# Side-chain swaps in a minibinder against a DUF1573 protein

The target is a DUF1573 domain-containing protein from Chitinophagaceae.

Target sequence: MKKLLLSVTAIAFSALLFAQKTVADIAKFDTETINQGNLKLNEAKEVRFIVTNISKEPLLIEEAKPGCGCTLGDYTKAPIAPGSTGFISAKFNAATVGHFDKHISVKFAGVDELKSISITGDVLSAEDYDKWAATNDAKKKSDTPSKSVNSTKSKTALKN

Starting binder: GFDVEEFFRKYPGLPPIAQRLLRYLVRNGYSIEEIARYMRRYMKPEEAEEVIRRLREEARRAAQ

Co-folded model of the target and the binder:
């Protein structure tokens, strides 16, 4: 019976360990999509993505390219030490009413894969935004026990 | 020791990624061989080898 065949050549196997990395092997984002909810027309809002170096080597953000309508704010320029965090910030201009879904392409040095992160939300006209904010303003405002003492005015006014 | 900002002034055209890497690696005390290894991994081969060559030349001069 031919049961003993080649189980003796183990040497050739160890040399093929490649070090190809994906972004997931070296970087972890706290979130890859930030939903900004409702924005007021022409009121841009800056957002910040946090990235952690989960590898044992320096992590370098080579470049970040925002999509149309989105402006790169800033990003960590220095290499990020293992276990440390960096950031990428961006701002959507909110120049047109409607839903938006904008992407930022992030290139990490030494990794060919581009990482896409995104900003989403809805731009409302100033009128619609103010109506929305007013109807959803169920916020309590009594974090201070300020006494609302209203002195009664028995004065008349006015008229001329 | 080695002054990385003087190196940048002497060679004003280094790719930005090379400058960012060198500042970090020199500040953190990496050897020339370690720096060369990272530069080859993080940069285009042609650019990395040119920078490494200049680094080694300046390191030899600083050792005199």
């Amino acid at each position: 019976m031919k049961k003993l065949l080649l189980s003796v050549t183990a040497i050739a196997f160890s040399a093929l360990l490649f070090a190809q990395k994906t972004v997931a092997d070296i970087a972890k984002f706290d979130t890859e999509t930030i939903n900004q909810g409702n924005l007021k027309l022409n009121e841009a809002k800056e957002v910040r993505f946090i990235v952690t170096n989960i590898s044992k080597e320096p992590l370098l953000i080579e470049e970040a390219k925002p999509g149309c309508g989105c402006t790169l704010g800033d990003y960590t320029k220095a290499p990020i030490a293992p276990g440390s965090t960096g950031f990428i910030s961006a701002k959507f201009n909110a120049a047109t009413v409607g839903h938006f879904d904008k992407h930022i392409s992030v290139k990490f040095a030494g990794v060919d894969e581009l990482k896409s992160i995104s900003i989403t939300g809805d731009v409302l006209s100033a009128e619609d935004y103010d109506k929305w904010a007013a109807t959803n303003d169920a916020k309590k405002k009594s974090d201070t026990p300020s006494k609302s003492v209203n002195s009664t005015k028995s004065k008349t006014a006015l008229k001329n | 020791g080695f002054d990385v900002e003087e190196f940048f002034r002497k060679y004003p055209g280094l790719p930005p990624i090379a400058q960012r890497l060198l500042r970090y690696l020199v500040r953190n005390g990496y050897s020339i061989e370690e720096i060369a290894r990272y530069m080859r991994r993080y940069m285009k081969p042609e650019e990395a080898e040119e920078v490494i060559r200049r680094l080694r030349e300046e390191a030899r001069r600083a050792a005199q």

All the structures and binding effects here come from computation, not from experiment.

## 1. Y38L

The first variant, Y38L in the binder's third helix, comes out ahead of the starting design in the prediction and becomes the reference. Tyr38 rests against target Pro58, whereas the smaller leucine only grazes target Glu57. Next door, binder Arg37 gains a salt bridge to Glu57. The benefit may therefore be indirect, with removal of the ring letting the helix settle where that charge pair can form.

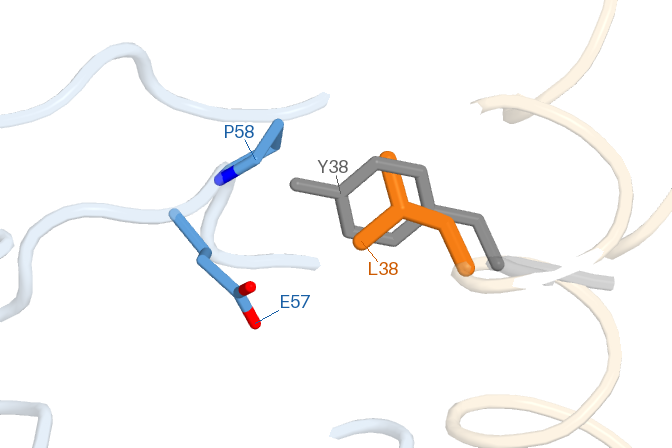
Y38L beside target Glu57 and Pro58, with the old side chain in gray, the new one in orange and target residues in blue. The close-ups each come from a single predicted structure, whose polar contacts are dashed; the description keeps to bonds found in a majority of the models.

## 2. I17L/R41Y

I17L/R41Y scores far below the reference and is dropped. In helix 2, Leu17 keeps the isoleucine's contacts with target Leu60 and Glu62 and also reaches Ala109. In helix 3, Tyr41 replaces an awkward approach between arginine and target Lys21 with a hydrogen bond and packing, but gives up the salt bridge to target Glu57. That lost charge pair is the likelier cost, although the swaps are not tested separately.

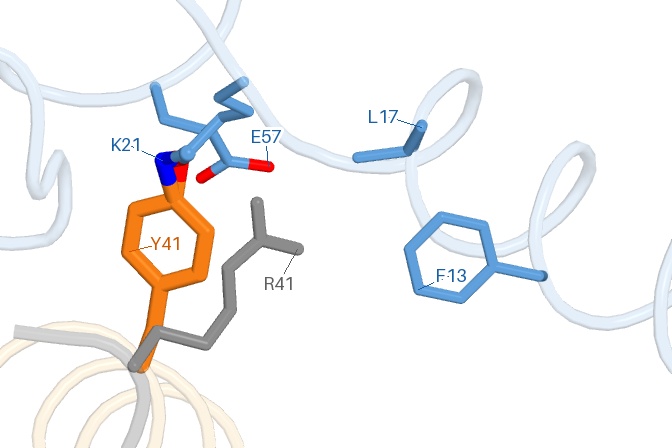
R41Y with target Lys21 and Glu57, along with Phe13 and Leu17 of the target.

## 3. R20W/Y42K

With R20W/Y42K, the modelled interaction gets much weaker, and the binder can no longer be placed reliably. In the reference, binder Arg20 hydrogen-bonds to the target backbone at Ile61, Glu62 and Lys77, while binder Tyr42 bonds to the backbone of Pro58 and lies against Ala109. Tryptophan cannot reproduce arginine's fan of hydrogen-bond donors, and lysine lacks tyrosine's ring, so either swap could be responsible.

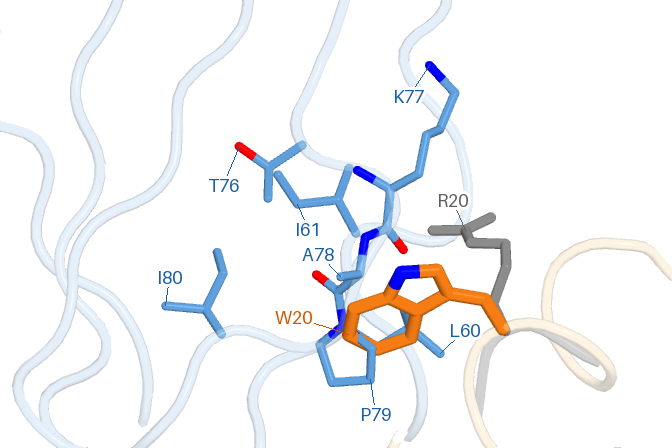
R20W, superimposed on the earlier design's pose, near target Leu60, Ile61 and Thr76 through Ile80.

## 4. L25D/Y30E/Y42F

L25D/Y30E/Y42F is predicted to be strongly deleterious and yields no trustworthy binding geometry. Binder Leu25, in helix 2, and Tyr30, in the following loop, both skim target Pro58 in the reference. Carboxylates are probably poor neighbors for that nonpolar ring, and aspartate also tends to destabilize helices. Phe42, meanwhile, lacks the hydroxyl needed for tyrosine's bond to the target backbone.

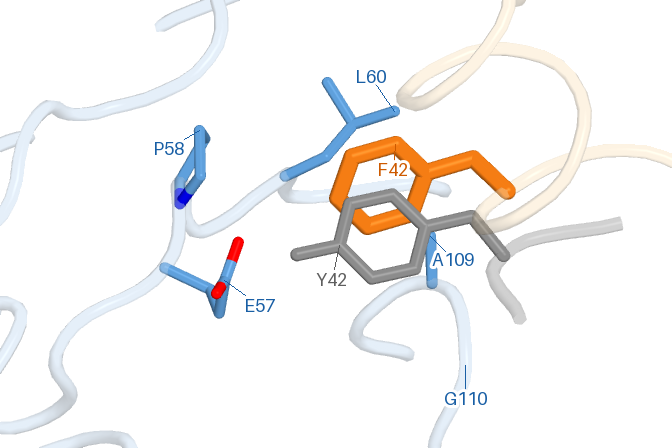
Y42F among target Glu57, Pro58, Leu60, Ala109 and Gly110.

## 5. L21I/R37Q/R41Y

The variant L21I/R37Q/R41Y comes out far behind in the prediction. Its placement is uncertain, so only the old contacts offer clues. Binder Arg37 and Arg41 both pair with target Glu57, and neutral replacements remove that attraction. Binder Leu21 lightly touches target Leu60 and Pro79, where a β-branched isoleucine may fit differently. Lost positive charge is a plausible link to variant 2.

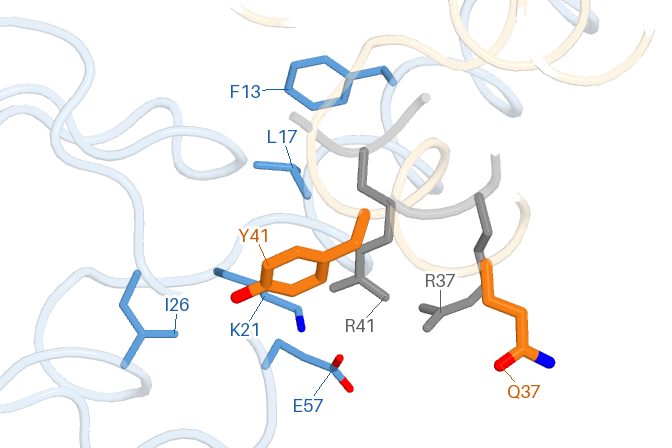
R41Y and R37Q with nearby target residues, including Lys21, Ile26 and Glu57.

## 6. L14Y/I17L/Q19E

For L14Y/I17L/Q19E, the modelled interaction is much weaker, with no dependable docking arrangement. Neither binder Leu14, in a loop, nor Gln19, in helix 2, holds a consistent contact with the target in the reference. Binder Ile17 does meet target Leu60 and Glu62, but leucine preserves those contacts in variant 2. The contacts leave this result unexplained.

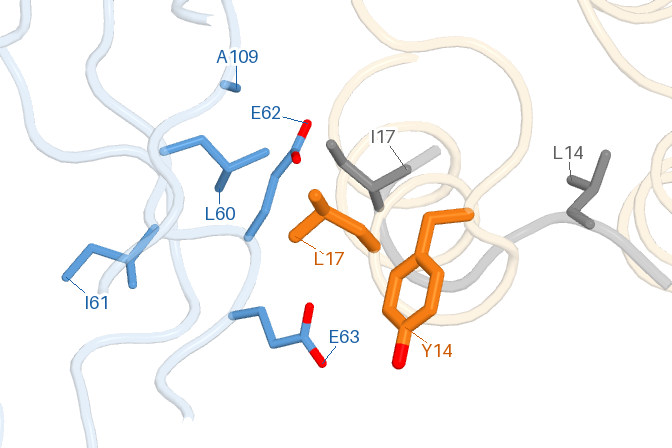
I17L and L14Y near target Leu60 through Glu63 and Ala109.

## 7. P16E/R27E/A62L

P16E/R27E/A62L scores above the reference, and all three swaps are carried forward alongside Y38L. Binder positions 16 and 27 lie in helix 2 and position 62 in helix 4. None engages the target steadily before or after, so direct contacts do not account for the gain. A more stable helix or a more negative overall charge might contribute, but no single swap can be credited.

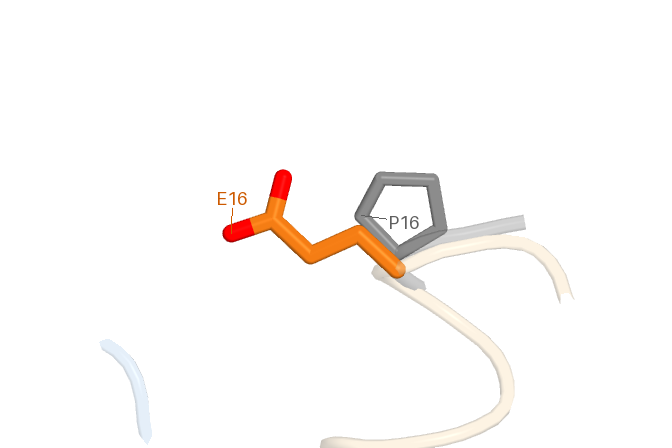
P16E on the binder, with no target residue near enough to be drawn.

## 8. I17V/L21G

I17V/L21G falls far behind the new reference in the prediction, and no reliable complex emerges. Both swaps trim the side of helix 2 that faces target Leu60. Valine has less reach than the isoleucine that meets target Leu60 and Glu62, while glycine removes the side chain at 21 altogether and favors a floppier helix. Together they probably hollow out this hydrophobic surface.

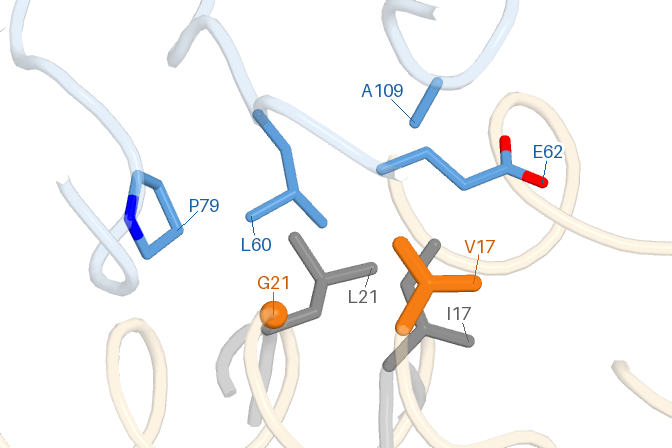
I17V and L21G opposite target Leu60, Glu62, Pro79 and Ala109.

## 9. L21M/L25W/Y42F

The prediction for L21M/L25W/Y42F is strongly deleterious, and the binder's position is unresolved. In the reference, binder Leu21 and Leu25 make only glancing contact, the first with target Leu60 and Pro79 and the second with Pro58. Light contact need not mean spare room, and tryptophan could crowd the binder's own helices. As in variant 4, the Tyr42 hydroxyl is also lost, though again in company with other changes.

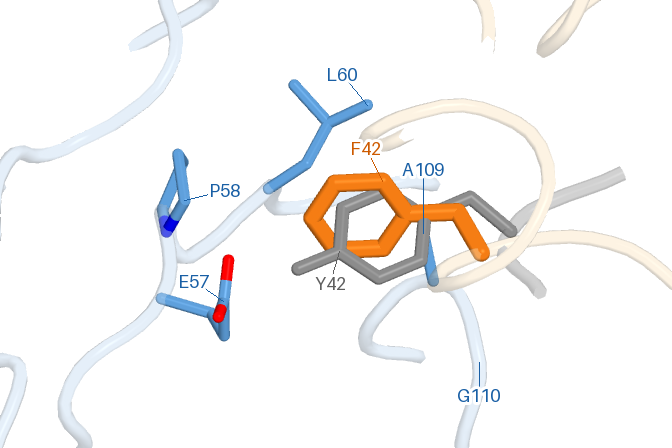
Y42F facing target Pro58 and Leu60, with Glu57, Ala109 and Gly110 nearby.

## 10. I17L/Y24W

With I17L/Y24W, the modelled interaction gets stronger, and this variant becomes the reference. In helix 2, Trp24 retains the tyrosine's packing against target Pro58 and Pro79, extends to Ala81 and adds a hydrogen bond to the Pro79 backbone. An indole suits this spot, offering a broad face to the prolines and an NH to a backbone carbonyl.

Binder Leu17 keeps the contacts with target Leu60 and Glu62. Elsewhere, binder Leu21 closes onto target Leu60, and binder Tyr42 onto target Pro58. The new contacts point toward Trp24, but a contribution from Leu17 cannot be excluded.

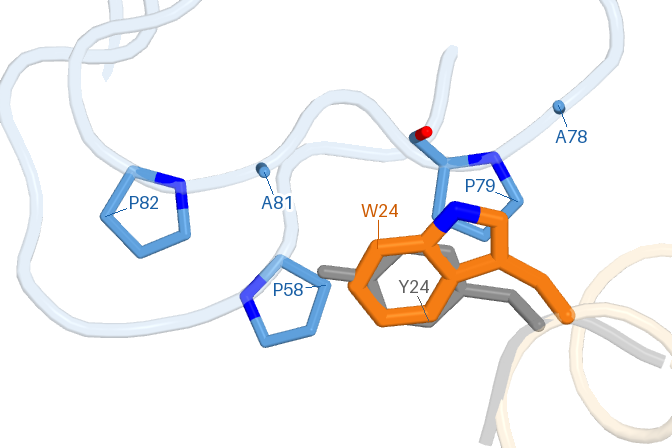
Y24W alongside target Pro58, Ala78, Pro79, Ala81 and Pro82.

## 11. R20Q/R41K/Y42W

R20Q/R41K/Y42W scores far below this reference. Helix 3 still engages: Lys41 keeps the salt bridge to target Glu57 and touches Gly110, while Trp42 spreads over target Pro58, Leu60, Pro79 and Ala109, though without tyrosine's backbone hydrogen bond. Binder Leu21 and Tyr30 also gain packing against target Pro79 and Pro58, respectively.

In helix 2, however, Gln20 holds none of the arginine's contacts, and Leu17 comes away from target Leu60 and Glu62. Added packing apparently cannot make up for losing the backbone bonds and this end of the interface.

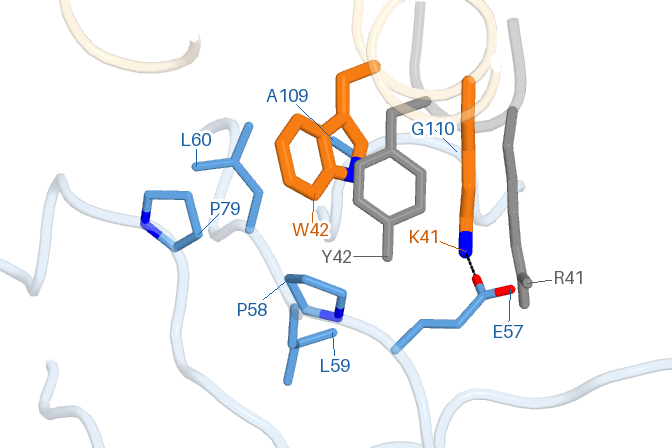
Y42W and R41K with target Glu57 through Leu60, Pro79, Ala109 and Gly110.

## 12. R20Q/R41H/Y42V

R20Q/R41H/Y42V is predicted to be highly deleterious, leaving no credible bound arrangement. Glutamine is shorter than binder Arg20 and uncharged, and a mostly neutral histidine is a poor stand-in for Arg41 opposite target Glu57. Valine has neither the reach nor the hydroxyl that binder Tyr42 brings to target Pro58. Several attachment points probably weaken at once.

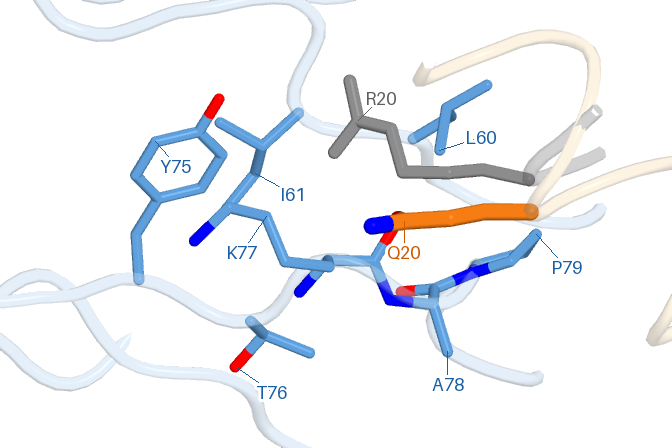
R20Q, overlaid on the earlier design's pose, near target Leu60, Ile61 and Tyr75 through Pro79.

## 13. L21T

The single swap L21T makes the modelled interaction much weaker, and the binder loses its well-defined placement. Here the effect belongs to one position. Binder Leu21 sits against target Leu60, and threonine is shorter, more polar and less comfortable in a helix. The leucine seems to matter more than its modest contact suggests, perhaps because it also supports the binder's fold.

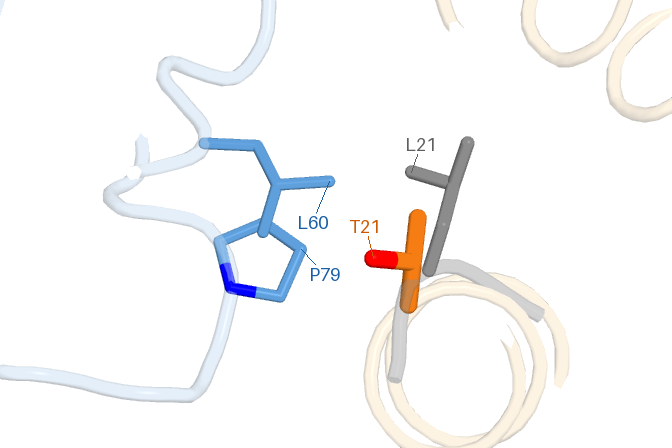
L21T, placed in the earlier design's pose, beside target Leu60 and Pro79.

## 14. Y30D/R41H

Y30D/R41H comes out far behind in the prediction. Binder Asp30 loses the tyrosine's faint contact with target Pro58. Binder His41 hydrogen-bonds to target Lys21 and leans on Glu57 without forming a salt bridge, and binder Trp24 loses its bond to the Pro79 backbone. The echo of variant 2 suggests that pairing with target Glu57 is worth more than relieving repulsion from Lys21, although Asp30 may share the blame.

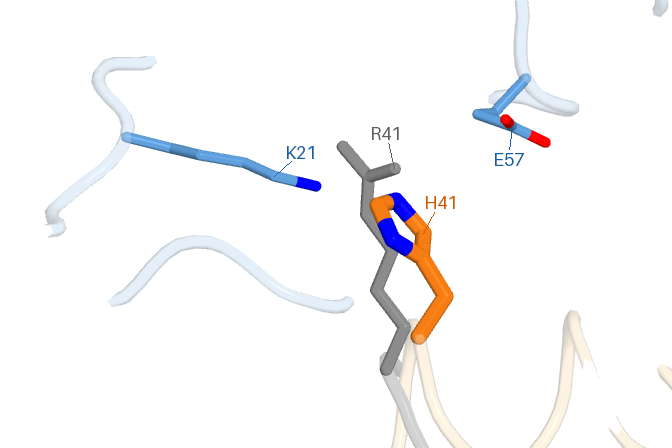
R41H with target Lys21 and Glu57.

## 15. R20Q/L21F/Y42R

R20Q/L21F/Y42R scores far below the reference and gives no pose firm enough to interpret. Gln20 removes the guanidinium that grips the target backbone, and Phe21 puts a rigid ring where leucine meets target Leu60. Arg42 brings a charge to the largely nonpolar patch of target Pro58, Leu60 and Ala109. Each is a plausible liability, and their shares cannot be separated.

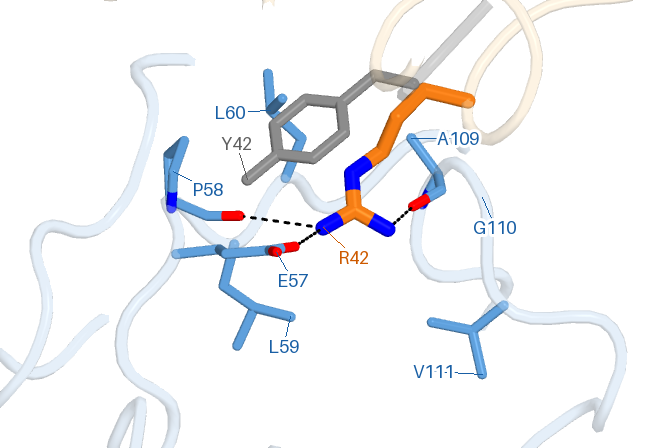
Y42R near target Glu57 through Leu60 and Ala109 through Val111.

## 16. L17I/A18L

L17I/A18L is predicted to be strongly deleterious, so the reference stands. Binder Ile17 still meets target Leu60 and Glu62, and Leu18, like the alanine, has no lasting target contact. The losses appear further along helix 2: Arg20 gives up its bond to the backbone of target Glu62, Leu21 its packing against Leu60, and Trp24 its bond to Pro79. Meanwhile, binder Leu38 and Arg41 gain packing against target Glu57. Since isoleucine at 17 is tolerated in earlier references, extra bulk at 18 may be nudging the helix out of position.

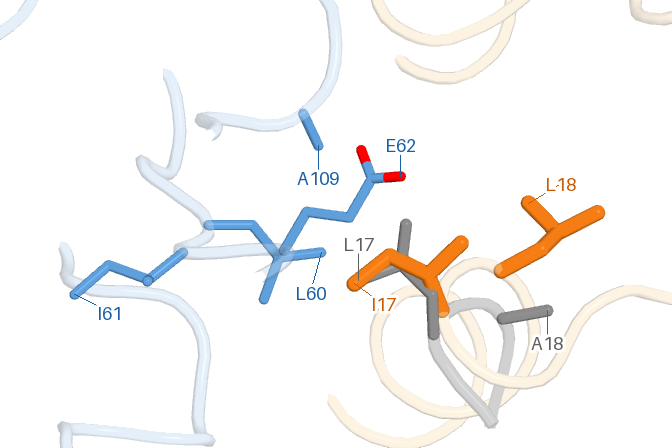
L17I and A18L near target Leu60, Ile61, Glu62 and Ala109.

## The final design and what the target favors

The best design is variant 10, which carries P16E/I17L/Y24W/R27E/Y38L/A62L. It comes out far ahead of the start in the prediction, and its interface is modelled with confidence.

Final binder: GFDVEEFFRKYPGLPELAQRLLRWLVENGYSIEEIARLMRRYMKPEEAEEVIRRLREEARRLAQ

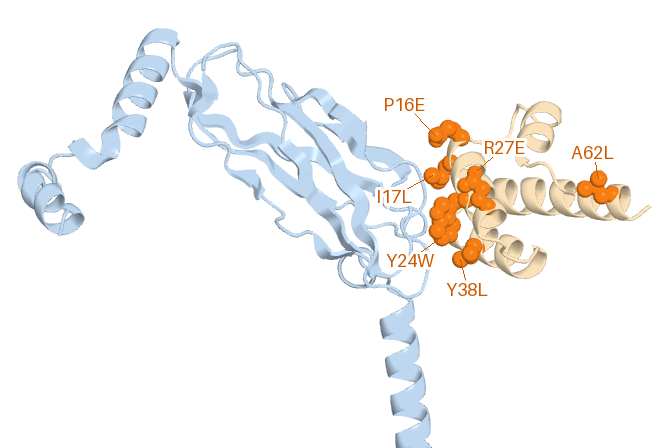
The whole final complex, with the target in pale blue, the binder in pale orange and side chains that differ from the start as orange spheres.

The predictions favor a binder that covers target Pro58, Leu60 and Pro79 with nonpolar side chains and hydrogen-bonds to the backbone around them. On binder helix 2, that means an aliphatic residue at 17 against target Leu60 and Glu62, and leucine at 21 against Leu60. Arginine at 20 reaches the target backbone at Ile61, Glu62 and Lys77. A large aromatic at 24, tryptophan in the best design, lies over the prolines and bonds to Pro79.

On helix 3, they favor positive charges at 37 and 41 to pair with target Glu57, and leucine over tyrosine at 38, where it rests against target Pro58 in the final model. Tyrosine at 42 supplies both a ring for packing and a hydroxyl for the Pro58 backbone.

The predictions disfavor variants that replace binder Arg20, Leu21 or Tyr42, neutralize position 41, put acids at 25 or 30, or add bulk at 18 or 25. Among these, only L21T is tested alone, so the other cautions are inferences from combined swaps.